Interviewer: The target is the DUF4911 domain-containing protein from Caldisphaera.

Target sequence: MQHKKLYRIYFTEFNDENFENIVKILKDKYNSQVNVIKSNVIDEFRAIELYLDSDSYLGEIKNLITSLTSSQYVRVDFIDTTR

Starting minibinder sequence: NKKKKKKLKKVAEKMIEEVIKENIKKFKKYAKQFEKLAKELGVSSKLVTKIIKKVEKGIIDAEIIISLLLALGPYLGEKAFKKLDNKVKKALDQ

The two are predicted to dock like this:
Amino acid sequence: MQHKKLYRIYFTEFNDENFENIVKILKDKYNSQVNVIKSNVIDEFRAIELYLDSDSYLGEIKNLITSLTSSQYVRVDFIDTTR
Amino acid sequence: NKKKKKKLKKVAEKMIEEVIKENIKKFKKYAKQFEKLAKELGVSSKLVTKIIKKVEKGIIDAEIIISLLLALGPYLGEKAFKKLDNKVKKALDQ
């Protein structure tokens, strides 16, 4: 299944094991390409790229990540590659 | 402590507003106030301090701005965080 809509997910996560679990959950739930972007600022700043098939996932992704991280402060961007 | 917590929140808001403007001089002023207030309140500022050091070296890009906003979230509360996140989105889209 080819997914062309890019989401970038940003959050603070102190625990590497929990971060790896979040990545696994995203891969399992969306059956999709998930890329981890390594931060040049601080290790605790996490960034994930997720490709999906529509622009309707913003709220769902934000709620999911908020429920999985120790921080309730999550940012999710949708990047429309056709613009 | 209630007044100091309100001041800490306001200073955090100012830090975001100035980093968006790339005004390092005003950012440094508010960052010093933030660290002083956090110390007086006995609250941790370790993560924020790491990011402040990056900004003070003149490193301002989307990653540093987003990381600072996320790190300041606990001091801002949900409503202020959402308002400032929208400002960050607008600034980075331009």
């Amino acid at each position: 299944m080819q997914h062309k809509k890019l989401y970038r997910i940003y959050f603070t996560e102190f625990n590497d094991e929990n971060f790896e679990n979040i990545v696994k959950i995203l891969k399992d739930k969306y059956n999709s390409q998930v890329n981890v972007i390594k931060s040049n600022v601080i290790d605790e700043f996490r960034a994930i790229e997720l490709y999906l098939d529509s622009d309707s996932y913003l709220g769902e992704i934000k709620n999911l990540i908020t429920s999985l991280t120790s921080s309730q402060y999550v940012r999710v961007d949708f990047i429309d590659t056709t613009r | 402590n209630k007044k100091k917590k309100k001041k800490l929140k306001k200073v955090a808001e100012k830090m975001i507003e100035e980093v968006i403007k790339e005004n390092i001089k005003k950012f440094k002023k508010y960052a010093k106030q933030f660290e002083k207030l956090a110390k007086e309140l006995g609250v941790s500022s370790k993560l924020v301090t790491k990011i402040i050091k990056k900004v003070e070296k003149g490193i301002i890009d989307a990653e540093i701005i987003i990381s600072l906003l996320l790190a300041l979230g606990p001091y801002l509360g949900e409503k202020a965080f959402k308002k400032l996140d929208n400002k960050v989105k607008k600034a980075l889209d331009q």

The structures and effects on binding are all computed estimates, untested by experiment.

What does the first step, the binder edit S67V, do?

Designer: It scores below the starting design, which remains our reference. S67, in binder helix 4, rests against target F45. Valine also reaches target V41 and I42, while binder K50 loses I42 and K54 gains a hydrogen bond to the target's V41 backbone. A branched side chain may be awkward here despite the added contact.

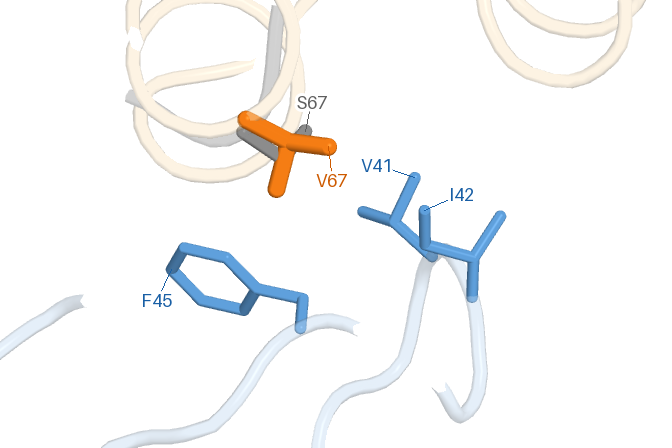
Binder edit S67V beside target V41, I42 and F45, with the old side chain gray, the new one orange and target residues blue. The close-ups each come from a single predicted structure, whose polar contacts are dashed; the description keeps to bonds found in a majority of the models.

Interviewer: What about E63Q, L70I, F81H and K89R together?

Designer: Predicted binding is much weaker. In helix 4, binder E63 hydrogen-bonds to target S39 and the N40 backbone and touches V41 and F45; glutamine keeps only F45. Binder L70 lies against target Y10, F11, F45 and V74; isoleucine keeps only Y10. H81 still meets target Y73, and R89 forms a salt bridge with target D77 but sits near the like-charged R75. The thinner helix 4 contact is a plausible cause, though no edit is isolated.

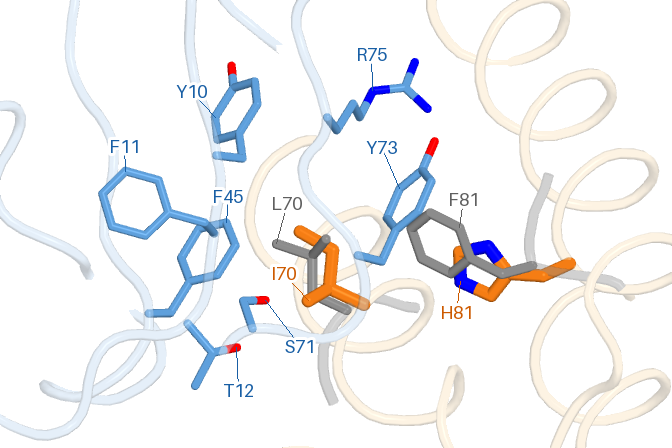
Binder edits L70I and F81H near target Y10, F11, F45 and Y73.

Interviewer: And E63W, I66L, G77K and D85N?

Designer: The calculation strongly disfavors them and cannot place the binder reliably. In the reference, binder I66 lies against target Y10, F45 and R75, G77 grazes target Y73, and D85 forms a salt bridge with R75. Losing the acids at 63 and 85 could matter, but there are no dependable new contacts to judge by.

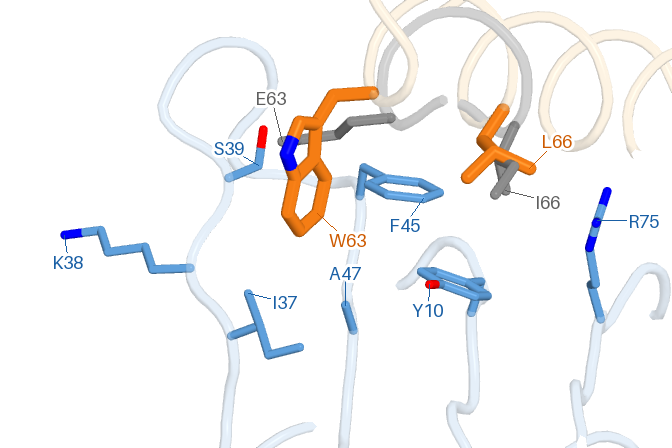
Binder edits E63W and I66L near target Y10, S39, F45 and R75.

Interviewer: How does L70T fare alone?

Designer: It brings a predicted loss. Threonine keeps target F11 and hydrogen-bonds to T12, but gives up Y10, F45 and V74. Binder G73 also loses its backbone hydrogen bond to target Y73. This largely aromatic patch seems to suit leucine's nonpolar reach better than a short polar group.

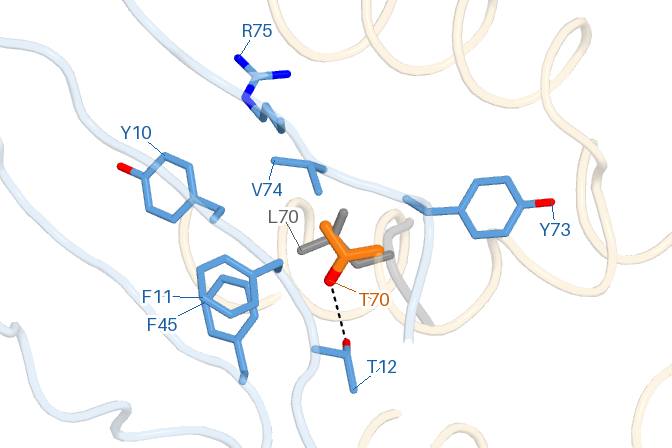
Binder edit L70T among target Y10, F11, T12, F45 and V74.

Interviewer: The next step combines E63V, I66Y, E78D and D85S.

Designer: That scores below the reference. V63 cannot make glutamate's hydrogen bonds and touches only target F45, while Y66 keeps F45 and R75 but loses Y10. In helix 5, D78 hydrogen-bonds to target Y73, and S85 replaces the salt bridge to target R75 with hydrogen bonds. The new polar contacts apparently fail to cover the losses.

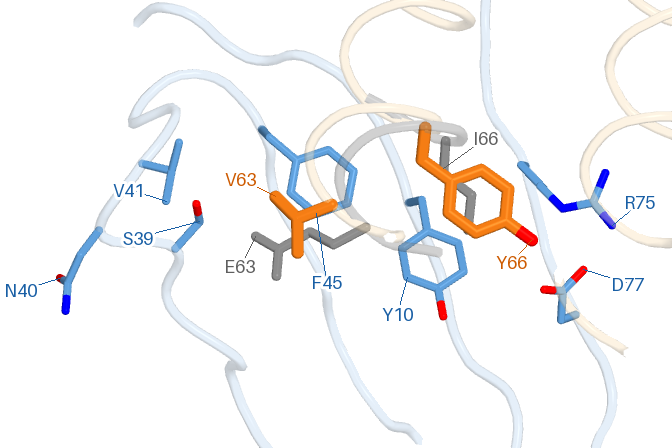
Binder edits E63V and I66Y near target Y10, S39, F45 and R75.

Interviewer: What happens with K50R, E63D, D85M and L92F?

Designer: There is a large predicted loss, and the binding arrangement becomes uncertain. Binder K50, in helix 3, had touched target I42 and formed a salt bridge with E44, whereas L92 had no consistent contact. Aspartate at 63 may be too short for glutamate's hydrogen bonds, and methionine cannot pair with target R75 by charge, but neither explanation is tested separately.

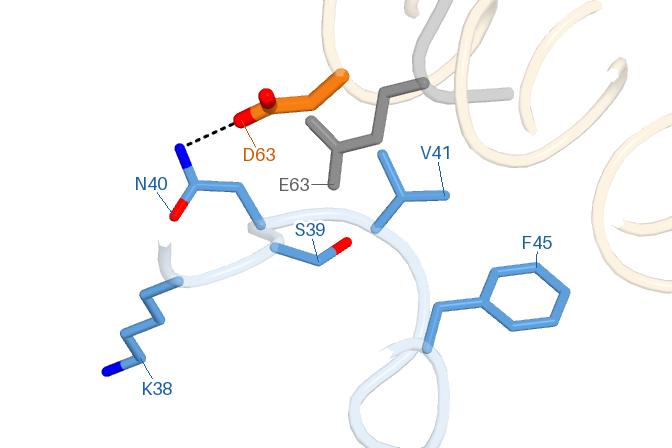
Binder edit E63D near target S39, N40, V41 and F45.

Interviewer: And I64M, L70V, P74V and F81I?

Designer: They score far below the reference, again without a trustworthy placement. In the reference, binder I64 meets target V41, L70 covers the aromatic patch, and P74 and F81 meet target Y73. The replacements are all nonpolar, so I infer that shape matters on this surface as well as hydrophobicity.

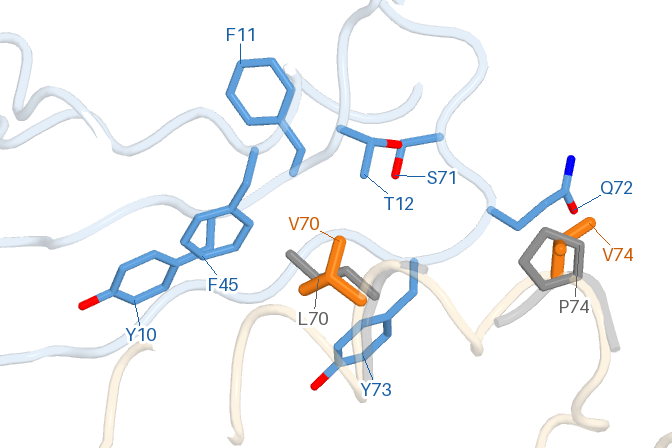
Binder edits L70V and P74V near target Y10, F11, F45 and Y73.

Interviewer: What does S67A do?

Designer: Predicted binding is stronger, and this becomes the reference. Alanine keeps target F45 and adds V41. Binder K54 gains a hydrogen bond to the target's N40 backbone and E78 settles against target Q72, though E63 lies less closely against S39. Alanine favors helices and removes a hydroxyl from nonpolar surroundings. Given the valine result, the position seems to want something both nonpolar and small.

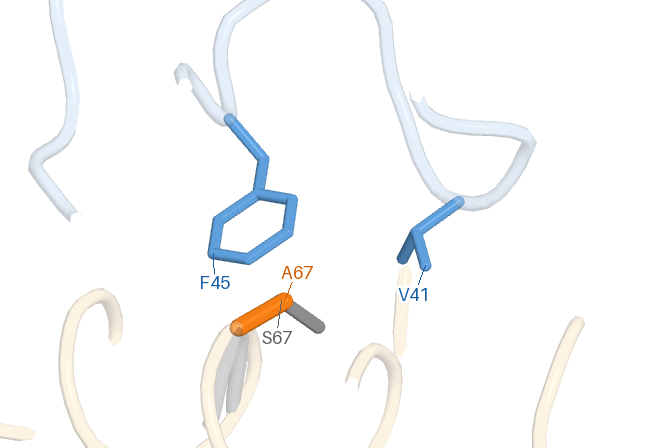
Binder edit S67A beside target V41 and F45.

Interviewer: With A67 carried forward, what about L47Y, E63Q, G77I and E78Y?

Designer: That set is strongly disfavored. At binder position 47, in helix 3, tyrosine keeps target I42 and E44 but trades F14 for T12. Q63 loses the hydrogen bond to target S39, Y78 loses target Q72, and I77 finds no lasting partner. Several contacts go at once, so the blame cannot be assigned.

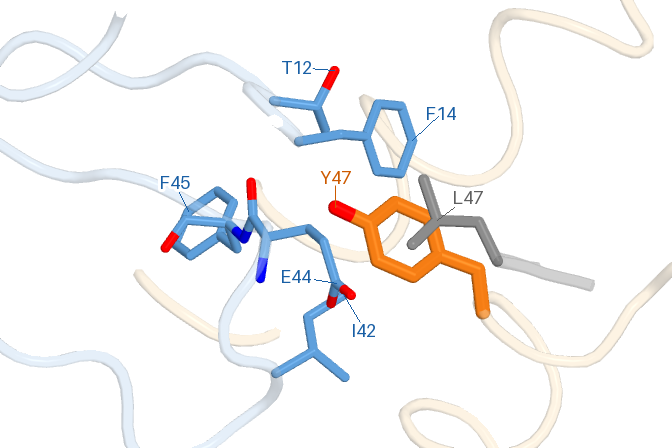
Binder edit L47Y near target T12, F14, I42 and E44.

Interviewer: Then come I51W, I66F, P74L and G77Y.

Designer: Predicted binding is far weaker, and no reliable complex emerges. Binder I51 had rested on target I42, I66 on Y10, F45 and R75, and P74 on Y73, with G77 just brushing that ring. Every replacement is larger, so crowding is possible, as is disturbance of the binder's fold.

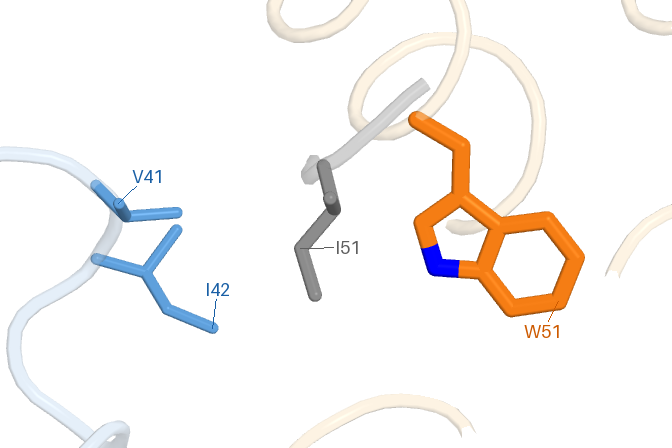
Binder edit I51W near target V41 and I42, with the variant superimposed on the reference's placement.

Interviewer: What about E78D by itself?

Designer: It scores below the reference. The shorter acid leaves target Q72 and hydrogen-bonds to Y73, which binder L70 now touches too. The charge is unchanged, so the cost may lie in losing Q72 or in aspartate's lower preference for helices.

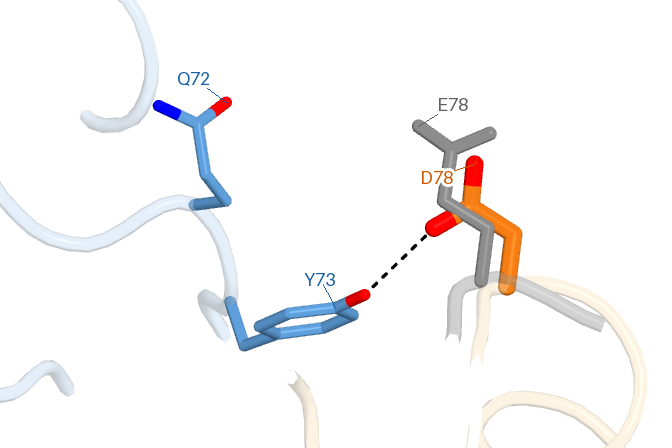
Binder edit E78D beside target Q72 and Y73.

Interviewer: And E17D?

Designer: The prediction is essentially unchanged, so the reference keeps E17. The position is in binder helix 1, where neither acid makes sustained contact with the target.

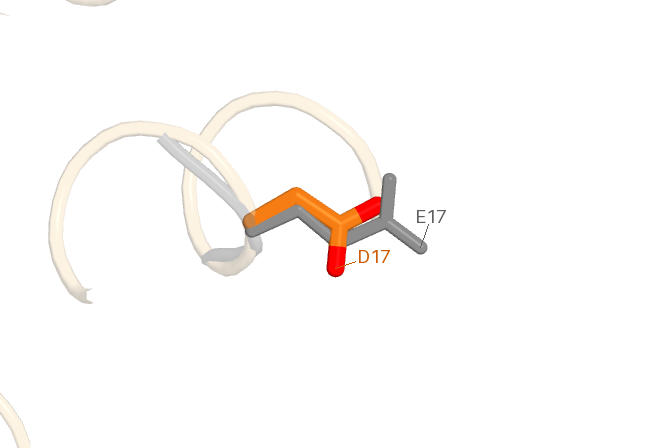
Binder edit E17D, with no target residue near enough to draw.

Interviewer: How does D85A come out?

Designer: It gives a large predicted loss. The salt bridge to target R75 disappears, alanine only skims that arginine, and binder K89 loses its contact there too. As a single edit, this is the clearest evidence that D85 matters, probably by holding helix 5 against R75.

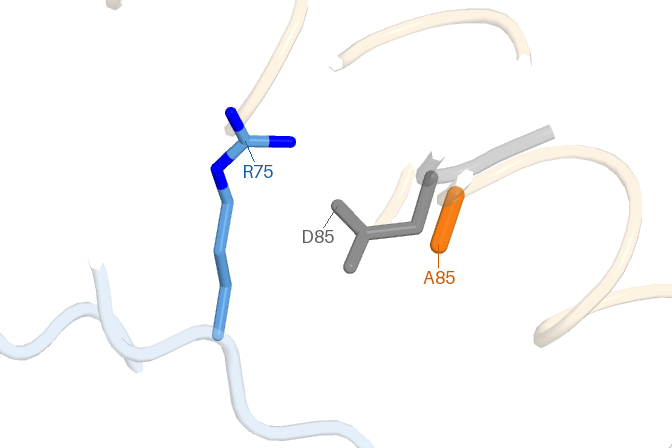
Binder edit D85A beside target R75.

Interviewer: What about V43E, A62E, I64V and I65K?

Designer: The calculation disfavors them. Binder positions 43 and 65 have no regular target contact before or after, and E62 only grazes target Y10. Shortening I64 to valine loosens its contact with target V41, which binder A67 also loses, and binder K54 drops its hydrogen bond to target N40. A looser fit there may contribute, as might the new charges.

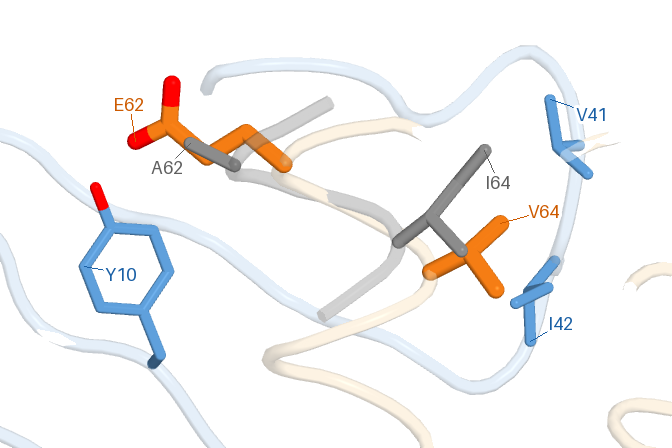
Binder edits I64V and A62E near target Y10, V41 and I42.

Interviewer: And I66D?

Designer: Predicted binding is much weaker. Aspartate forms a salt bridge with target R75 and keeps F45, but loses Y10. Elsewhere, binder L47, K54 and A67 lose contacts with the target's loop from N40 to I42. The charge pair probably cannot repay the lost nonpolar contact and the cost of putting an acid beside aromatic rings.

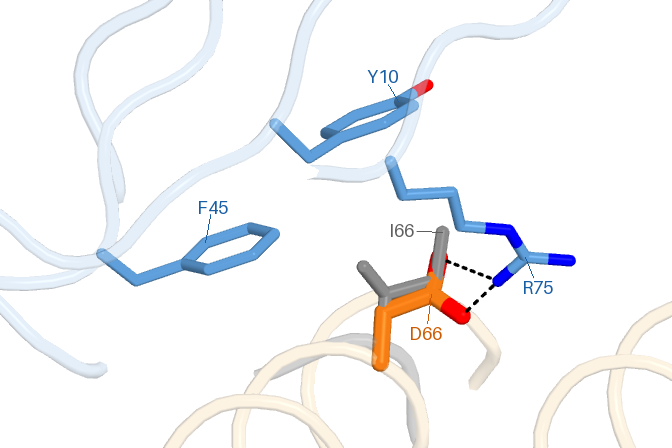
Binder edit I66D beside target Y10, F45 and R75.

Interviewer: What does F81M do?

Designer: It scores far below the reference. Methionine still touches target Y73, but binder P74 loses Y73, L70 shifts from target V74 to Y73, and E78 leaves target Q72. Binder E63 regains some contacts, yet that does not compensate. The rigid phenyl ring may organize this part of the interface in a way a flexible chain cannot.

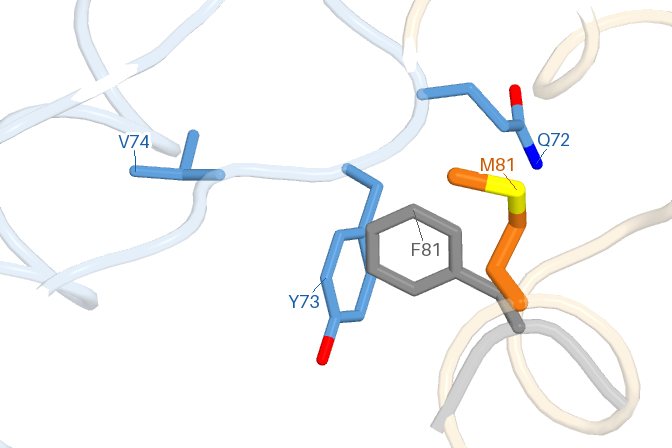
Binder edit F81M near target Q72, Y73 and V74.

Interviewer: And V43E, D61I, Y75F and E78P?

Designer: These bring a predicted gain and become the reference. P78 keeps the contact with target Q72, and I61, in a binder loop, brushes target V41. Binder E43 and F75 make no consistent target contact. Binder E63 adds contact with target S39 and V41, and I64 with I42, while L47, K54 and A67 each lose some contact with that loop. Proline may steady the start of helix 5, but the contacts do not clearly explain the gain, and no single edit can take the credit.

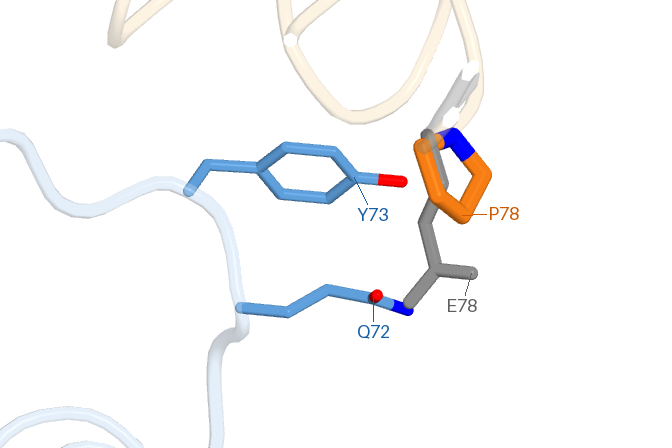
Binder edit E78P beside target Q72 and Y73.

Interviewer: Which design is best overall?

Designer: That last one, carrying V43E, D61I, S67A, Y75F and E78P. It scores far above the start, and its interface is predicted with confidence.

Final sequence: NKKKKKKLKKVAEKMIEEVIKENIKKFKKYAKQFEKLAKELGESSKLVTKIIKKVEKGIIIAEIIIALLLALGPFLGPKAFKKLDNKVKKALDQ

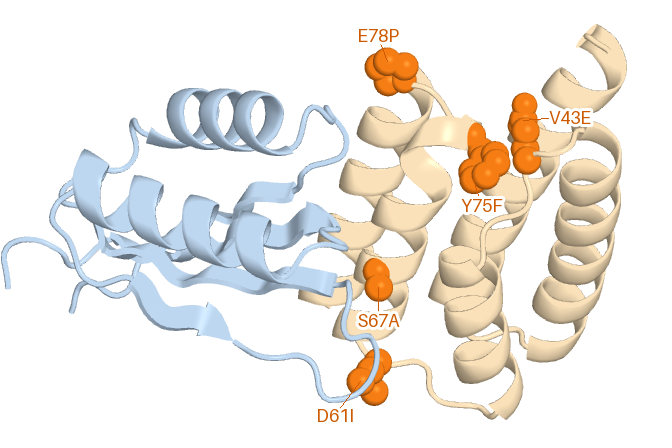
The final complex, with the target pale blue, the binder pale orange and side chains that differ from the start as orange spheres.

Interviewer: So what does this target want from a binder?

Designer: The predictions favor a closely fitting, mostly nonpolar helix 4 against target Y10, F11, F45 and V74, with isoleucine at binder position 66, leucine at 70 and a small alanine at 67. They also favor phenylalanine at 81 against target Y73 and aspartate at 85 opposite target R75. Single edits support each of those choices.

Evidence is less direct for binder E63 hydrogen-bonding to target S39, for P74 and P78 meeting target Y73 and Q72, and for L47, K50, I51, K54 and I64 lining target F14, V41, I42 and E44.

The calculations argue against valine at 67, short polar or charged side chains at 66 and 70, methionine at 81 and removing the acid at 85. On this surface, a new hydrogen bond or salt bridge is not predicted to help when it displaces a good nonpolar fit.